The target was human PPT2, a lysosomal thioesterase, with the sequence: SYKPVIVVHGLFDSSYSFRHLLEYINETHPGTVVTVLDLFDGRESLRPLWEQVQGFREAVVPIMAKAPQGVHLICYSQGGLVCRALLSVMDDHNVDSFISLSSPQMGQYGDTDYLKWLFPTSMRSNLYRICYSPWGQEFSICNYWHDPHHDDLYLNASSFLALINGERDHPNATVWRKNFLRVGHLVLIGGPDDGVITPWQSSFFGFYDANETVLEMEEQLVYLRDSFGLKTLLARGAIVRCPMAGISHTAWHSNRTLYETCIEPWLS

The site considered here combined helical residues (Trp200, Gln201, Phe204, Thr261), a strand (Arg241 to Pro243) and loops carrying Arg124, Pro192, Asp193, Glu216 and Met244 to Gly246.

The starting antibody Fv, for which no binding mode could be modelled reliably, was: VH: QVQLVQSGAEVKKPGSSVKVSCKASGGTFSNYAISWVRQAPGQGLEYLGYIIPIYGTPNYNEKFKGRVTITADKSTSTAYMELSSLRSEDTAVYYCARGSKYFDWTPYYMDVWGQGTMVTVSS VL: DVVMTQSPLSLPVTLGQPASISCRSSQSLVHSDGNTYLYWFQQRPGQSPRRLIYKVSNRDSGVPDRFSGSGSGTDFTLKISRVEAEDVGVYYCMQGTYWPPTFGQGTKLEIK

Predicted starting complex, target first:
Amino acid sequence: SYKPVIVVHGLFDSSYSFRHLLEYINETHPGTVVTVLDLFDGRESLRPLWEQVQGFREAVVPIMAKAPQGVHLICYSQGGLVCRALLSVMDDHNVDSFISLSSPQMGQYGDTDYLKWLFPTSMRSNLYRICYSPWGQEFSICNYWHDPHHDDLYLNASSFLALINGERDHPNATVWRKNFLRVGHLVLIGGPDDGVITPWQSSFFGFYDANETVLEMEEQLVYLRDSFGLKTLLARGAIVRCPMAGISHTAWHSNRTLYETCIEPWLS
Amino acid sequence: QVQLVQSGAEVKKPGSSVKVSCKASGGTFSNYAISWVRQAPGQGLEYLGYIIPIYGTPNYNEKFKGRVTITADKSTSTAYMELSSLRSEDTAVYYCARGSKYFDWTPYYMDVWGQGTMVTVSS
Amino acid sequence: DVVMTQSPLSLPVTLGQPASISCRSSQSLVHSDGNTYLYWFQQRPGQSPRRLIYKVSNRDSGVPDRFSGSGSGTDFTLKISRVEAEDVGVYYCMQGTYWPPTFGQGTKLEIK
Repeated sequence: SYKPVIVVHGLFDSSYSFRHLLEYINETHPGTVVTVLDLFDGRESLRPLWEQVQGFREAVVPIMAKAPQGVHLICYSQGGLVCRALLSVMDDHNVDSFISLSSPQMGQYGDTDYLKWLFPTSMRSNLYRICYSPWGQEFSICNYWHDPHHDDLYLNASSFLALINGERDHPNATVWRKNFLRVGHLVLIGGPDDGVITPWQSSFFGFYDANETVLEMEEQLVYLRDSFGLKTLLARGAIVRCPMAGISHTAWHSNRTLYETCIEPWLS
Repeated sequence: QVQLVQSGAEVKKPGSSVKVSCKASGGTFSNYAISWVRQAPGQGLEYLGYIIPIYGTPNYNEKFKGRVTITADKSTSTAYMELSSLRSEDTAVYYCARGSKYFDWTPYYMDVWGQGTMVTVSS
Repeated sequence: DVVMTQSPLSLPVTLGQPASISCRSSQSLVHSDGNTYLYWFQQRPGQSPRRLIYKVSNRDSGVPDRFSGSGSGTDFTLKISRVEAEDVGVYYCMQGTYWPPTFGQGTKLEIK
């Protein structure tokens, strides 16, 4: 039988969005127990990411306890950051495949409709003034805002991303790295036509330097220092990179070719 | 390696103000919480407030209710605490303390302390 | 504000003997992130305070292993397994879970 699958949604999202993904899993892996966590739906997805991590942690514990052979995580967009933090804070997780579905793993530096809805006069060049304030950090979106032109503010103000990336010293960093390294596979999915994640390479732990040139994962300081385990995972052969063109941000969980190519092989 | 050096002792009259400085050396300044704590002679420790210089906005203990002002000058790596409307019970040693590089939900780690500044309020 | 109550307030101890200082909070110090922000400071005569223990039980670098912290929720303890002459001073607990941070009254440790 197949390991249970836990699905974690993104910003302004809910469990309904994954109905096609559920159908694909049922067709290729019949009998798989799939739980789409129905927490922090819609506007509640704007709550601070550490609050969301705590809530999702409480929800996954009984599911993992019932599956001693392990579970898989499929985590979409903002949900991929929730899941990565979850794997760091849980010393008893039994996740085999962590499937990161177009998640801004190294952060976001792009204008979006919901940012304009929240902050109508802001542009990516000035959003750091809001996001790198204590008030701004009360919004999940700002917890992973990463302005490459104000890196000192990011490093000091980020209450979430800079911490889980090990970009700022943290007494739990060694334990978080140890916990994260217990994952069997890290499956990174994303593509150039996403349209929301900026740069799209953030889904593969790539990001802008100060000149907005994208540096790939292996050029990032967090990789080179192995701050939370990326270098170790890559050396183990545990990182799978699955880029796919032609898929917009809202289509990752409803594209059959994407599922068959990038997700299905990792749902043992 | 990080050192905090405070300004010298002061004698003040009731009703006046005092401004104590705290200069940091041996590391980056702007991204550490600078806390202010006082100790009346023979008494315990009392927290006044903090600033994280990169934010620029301090947070104050309500007990001091508009009498305390905490600021920072990033160009000189110096934090300041000003206490106004001084009373005799404000006679104390005033300490600055630096929070850890570590950022958790609370910036009160205070792992490096200044030498203290005696402020005497006498009529 | 969270009230921190230390006992005893005065602790005469014979050199080489253990010492134990109690600290109790008026409410649980468990933060929403799961951590407990309880600290212990030592102030030797004429000196600035020095942090000994952070987050209940973690010794700072350079703190001798004869110092240990323990506890949970509202009740915390600092222990010195064998008191040495250099341990003379005042010990404070502090909570950092709730704004503002608050200290206990202090425990004066003296050699008998």

Its heavy chain (HC) and light chain (LC) were each numbered sequentially. All structures were computer models, and effects on binding were predicted from them rather than measured. Each variant was built on and compared with the reference, the best design up to that point.

HC p.Ile54Asp/p.Pro58Ala was expected to leave affinity as poor as before. Adding a short acidic side chain to CDR-H2 and removing a rigid proline still gave no defined complex.

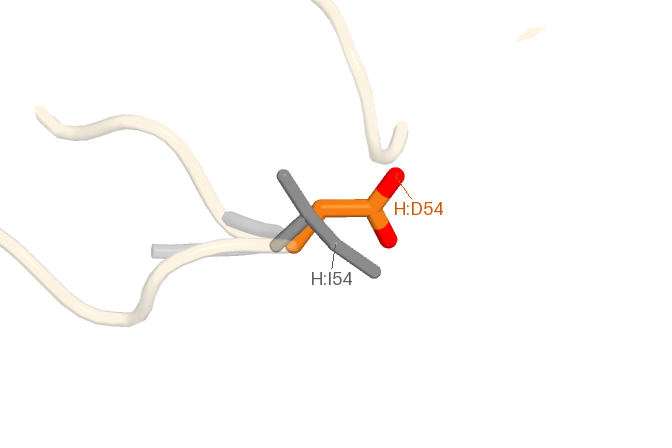
HC p.Ile54Asp is shown with the old side chain gray and the new one orange; target residues, blue in close-ups, were too distant to be drawn. Dashes in these pictures mark polar contacts in a single prediction; only those that persist from model to model count as bonds in the text.

HC p.Tyr102Trp brought no expected gain in affinity. A larger aromatic ring in CDR-H3 was insufficient by itself to settle the antibody on the target.

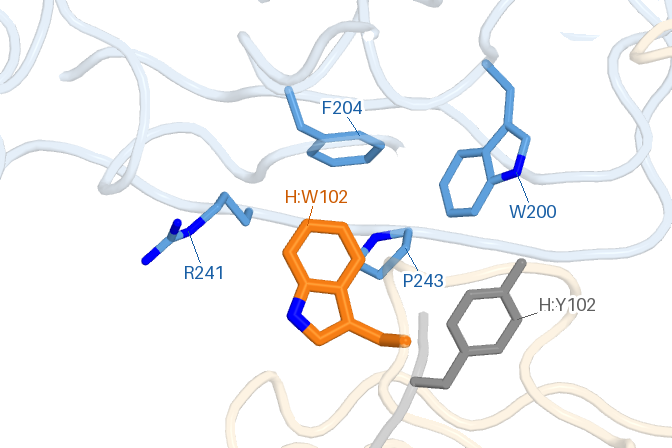
HC p.Tyr102Trp is shown beside target Trp200, Phe204, Arg241 and Pro243.

With HC p.Asn31Arg/p.Pro58Ala, predicted affinity remained equally poor. The pair put a positive charge in CDR-H1 and removed the CDR-H2 proline, but yielded no dependable contacts.

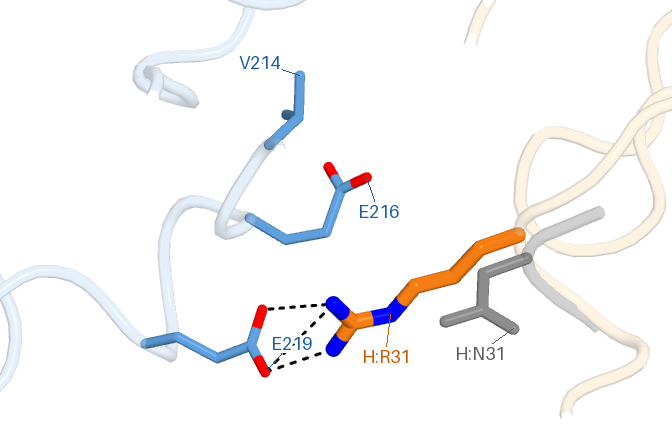
HC p.Asn31Arg appears with target Val214, Glu216 and Glu219.

HC p.Tyr102Trp/p.Trp105Ser was not expected to alter affinity. Enlarging one CDR-H3 aromatic while removing another left the binding mode unresolved, and the starting design remained the reference.

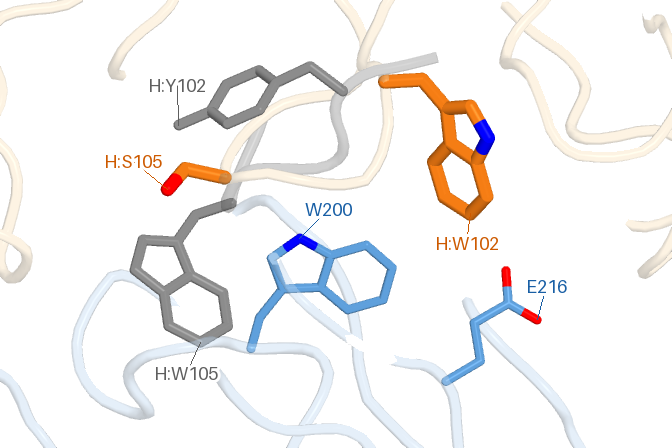
HC p.Tyr102Trp/p.Trp105Ser is shown with target Trp200 and Glu216.

HC p.Ile54Glu/p.Tyr102Trp was expected to enhance affinity greatly and became the reference. A defined complex emerged, with HC Trp102 lying against target Trp200, Phe204, Arg241 and Pro243, whose rings and aliphatic segments suit a broad indole. Because Trp102 alone had been insufficient, HC Glu54 evidently mattered in this pairing. It made no consistent target contact, however, so its role was unexplained.

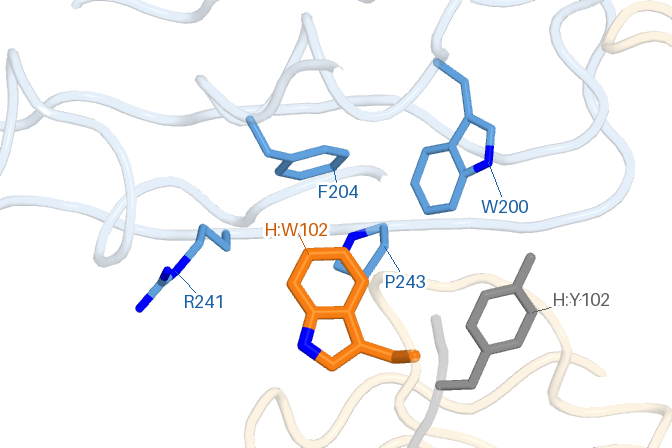
HC p.Tyr102Trp appears among target Trp200, Phe204, Arg241 and Pro243.

HC p.Thr57Trp/p.Trp105Met left expected affinity about the same and was not retained. In CDR-H2, Thr57 had touched target Thr261, whereas tryptophan also reached Cys242, Pro243 and Met244. In CDR-H3, Met105 lost the tryptophan's contacts with target Pro192 and Ala245, but stayed against Trp200 and added a main-chain hydrogen bond to it. Gains and losses may have cancelled.

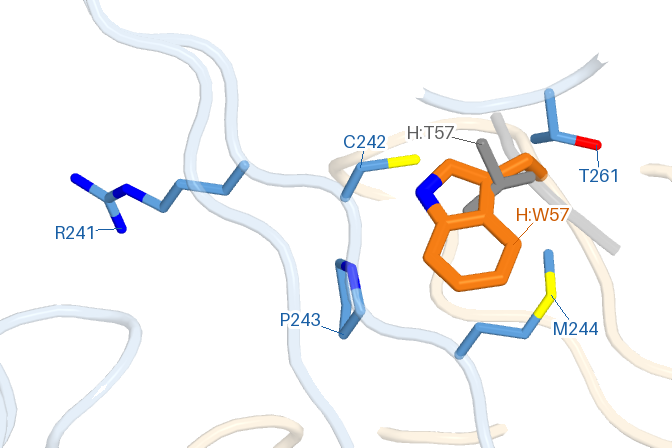
HC p.Thr57Trp is shown with target Arg241 to Met244 and Thr261.

HC p.Thr57Met with LC p.Ser32Leu/p.Trp99Arg was expected to reduce affinity sharply. In the reference, HC Thr57 had met target Thr261, LC Ser32 (CDR-L1) had met Gly195, and LC Trp99 (CDR-L3) had covered Ala245 and Gly246. The variant could not be placed reliably. Extra bulk near Gly195 or a charge against the small nonpolar residues may have fitted badly, but the effects were not separable.

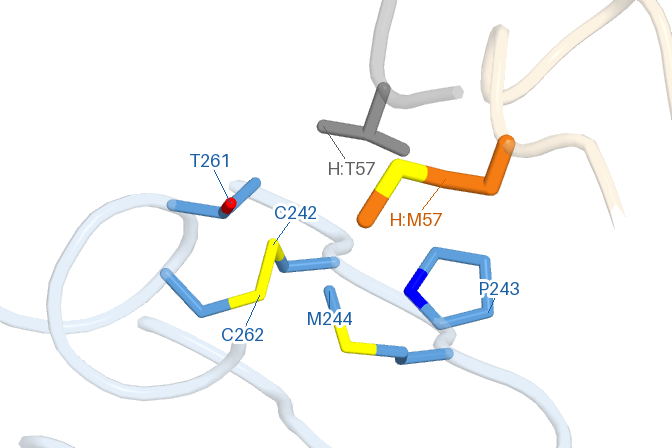
HC p.Thr57Met appears with target Cys242 to Met244, Thr261 and Cys262.

HC p.Pro58Ala/p.Trp105Ser with LC p.Pro101Tyr was expected to enhance affinity, and all three replacements were carried forward. HC Ala58, like the proline, only grazed the target. HC Ser105 gave up packing against target Pro192, Trp200 and Ala245 and merely brushed Gln201. In CDR-L3, Tyr101 packed against and hydrogen-bonded to target Asp193, where proline had made no lasting contact. Meanwhile, HC Thr57 left target Thr261 and bonded to the Pro243 backbone. Less bulk in CDR-H3 may have let the loops reseat, although no single replacement could be credited.

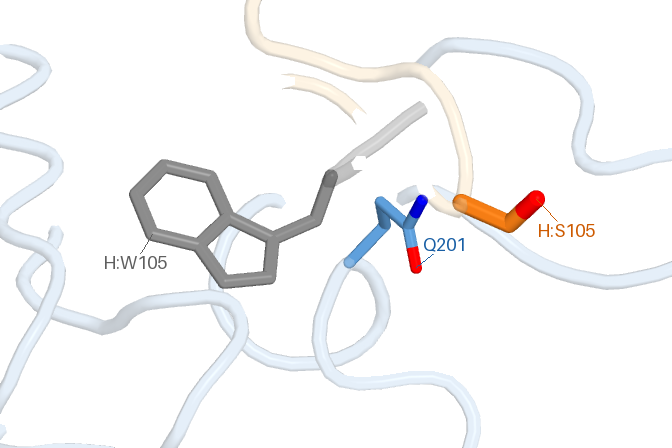
HC p.Trp105Ser is shown near target Gln201.

For HC p.Asn31Ser with LC p.Tyr101Pro, little change in affinity was expected, and the reference was kept. Neither residue at HC position 31 engaged the target steadily. Restoring LC Pro101 removed the tyrosine's contacts with target Asp193, suggesting that these were dispensable.

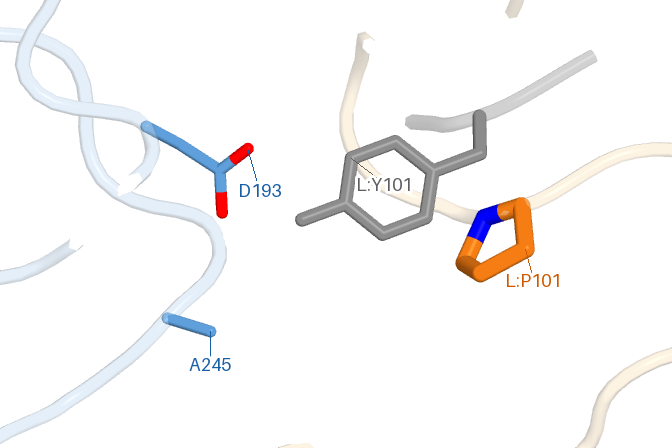
LC p.Tyr101Pro appears with target Asp193 and Ala245.

HC p.Phe103Leu with LC p.Tyr101Pro was expected to reduce affinity, though with some doubt. In CDR-H3, Leu103 preserved the main-chain hydrogen bond to target Gln201 but leaned on Trp200 instead of Glu216, while LC Pro101 again lacked contact with Asp193. Leucine may have filled the space less well than a flat ring. The variant was set aside.

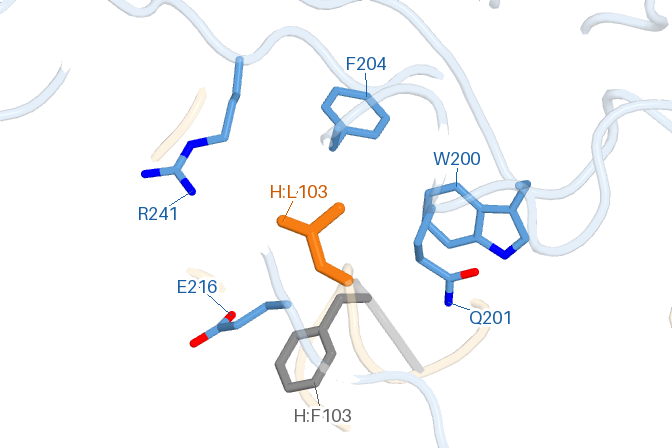
HC p.Phe103Leu is shown with target Trp200, Gln201, Phe204, Glu216 and Arg241.

HC p.Tyr108Phe with LC p.Tyr101Pro was expected to reduce affinity markedly. HC Tyr108 in CDR-H3 had rested on target Pro192 and Ala245, and LC Tyr101 had bonded to Asp193; the variant gave no trustworthy complex. Since LC Pro101 had been tolerated earlier, the Tyr108 hydroxyl may have mattered, perhaps especially once the other tyrosine was gone. However, Tyr108 had shown no hydrogen bond to the target in the reference.

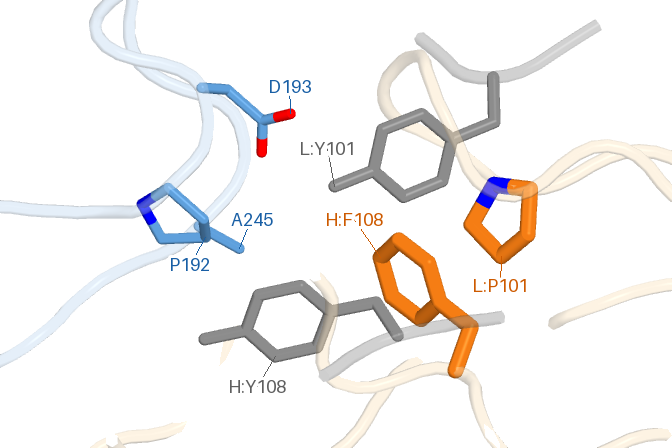
HC p.Tyr108Phe and LC p.Tyr101Pro appear with target Pro192, Asp193 and Ala245.

HC p.Asp104Gly with LC p.Tyr101Pro was expected to enhance affinity substantially and became the reference. HC Asp104 had only skimmed target Trp200 and Gln201, whereas Gly104 bonded to Gln201 through its backbone, taking over that role from HC Phe103. The phenylalanine moved from target Glu216 to Pro192, and HC Lys101 formed a salt bridge with Glu216. The LC reversion again removed the tyrosine's bond to Asp193. Glycine's flexibility plausibly allowed CDR-H3 to rearrange, although that replacement was not tested alone.

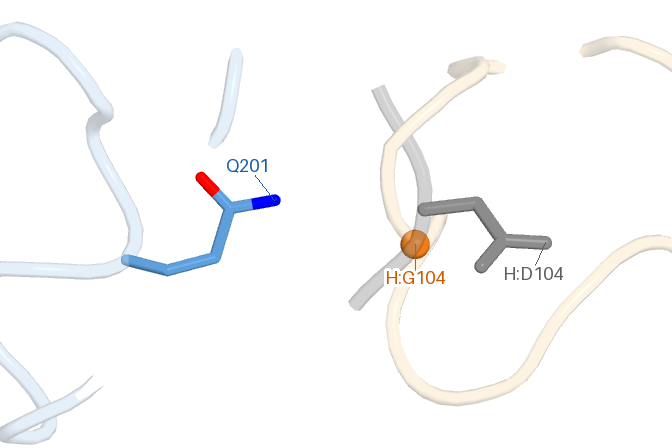
HC p.Asp104Gly is shown beside target Gln201.

LC p.Asp33Thr was expected to reduce affinity severely. This CDR-L1 aspartate had hydrogen-bonded to target Arg124 through its own backbone, and with threonine the binding mode became uncertain. A backbone bond does not itself explain a side-chain preference; the branched threonine may have distorted the loop, or the lost negative charge may have complemented the arginine.

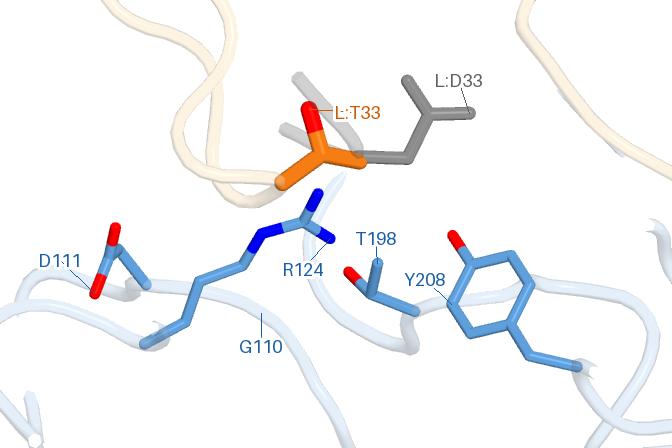
LC p.Asp33Thr appears with target Gly110, Asp111, Arg124, Thr198 and Tyr208.

For HC p.Ser100Arg/p.Lys101Ser/p.Gly104Asp, a large reduction in affinity was expected, and no reliable complex remained. These CDR-H3 replacements put a bulky cation at a position without steady target contact, removed the lysine paired with target Glu216, and reverted the glycine bonded to Gln201. Any of them could have contributed.

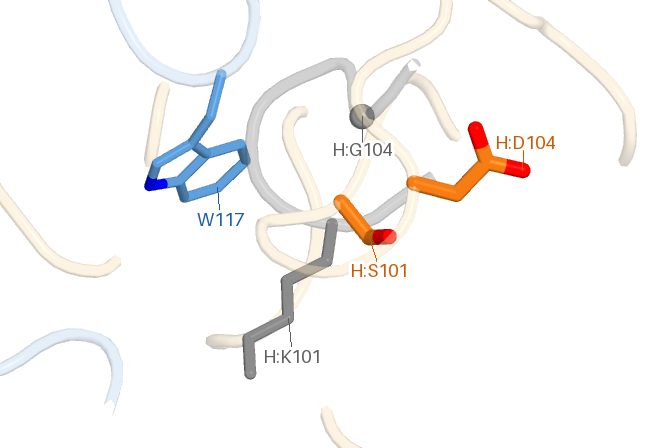
HC p.Lys101Ser/p.Gly104Asp is shown with target Trp117.

The best design overall carried HC p.Ile54Glu/p.Pro58Ala/p.Tyr102Trp/p.Asp104Gly/p.Trp105Ser with the original LC. Its interface was modelled confidently, and its predicted affinity far exceeded that of the start. Its sequence was: VH: QVQLVQSGAEVKKPGSSVKVSCKASGGTFSNYAISWVRQAPGQGLEYLGYIIPEYGTANYNEKFKGRVTITADKSTSTAYMELSSLRSEDTAVYYCARGSKWFGSTPYYMDVWGQGTMVTVSS VL: DVVMTQSPLSLPVTLGQPASISCRSSQSLVHSDGNTYLYWFQQRPGQSPRRLIYKVSNRDSGVPDRFSGSGSGTDFTLKISRVEAEDVGVYYCMQGTYWPPTFGQGTKLEIK

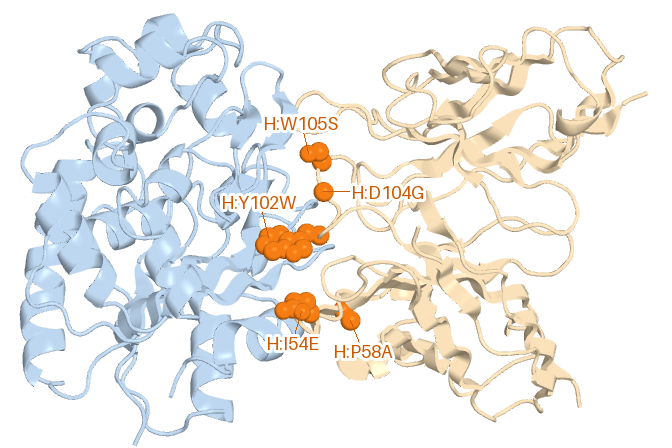
The whole final complex is shown with the target pale blue, the binder pale orange and side chains differing from the start as orange spheres.

Taken together, the predictions favored a CDR-H3 combining aromatic and small residues: Trp102 against target Phe204, Arg241 and Pro243, Phe103 against Pro192 and Ala245, and Tyr108 hydrogen-bonded to Asp193, with compact Gly104 and Ser105 between them. HC Lys101 supplied a positive partner for target Glu216. In CDR-H2, polar Tyr50, Thr57 and Asn59 bonded to the target backbone at Pro243 and Ala245, while Glu54 was favored alongside Trp102 despite lacking a steady contact. On the LC, the models supported keeping a small Ser32 by target Gly195, Asp33 by Arg124, and aromatic Trp99 over Ala245 and Gly246. They argued most directly against threonine at LC position 33. Combined replacements also cautioned against removing the HC Tyr108 hydroxyl, disturbing HC Lys101 and Gly104, or placing leucine and arginine at LC positions 32 and 99.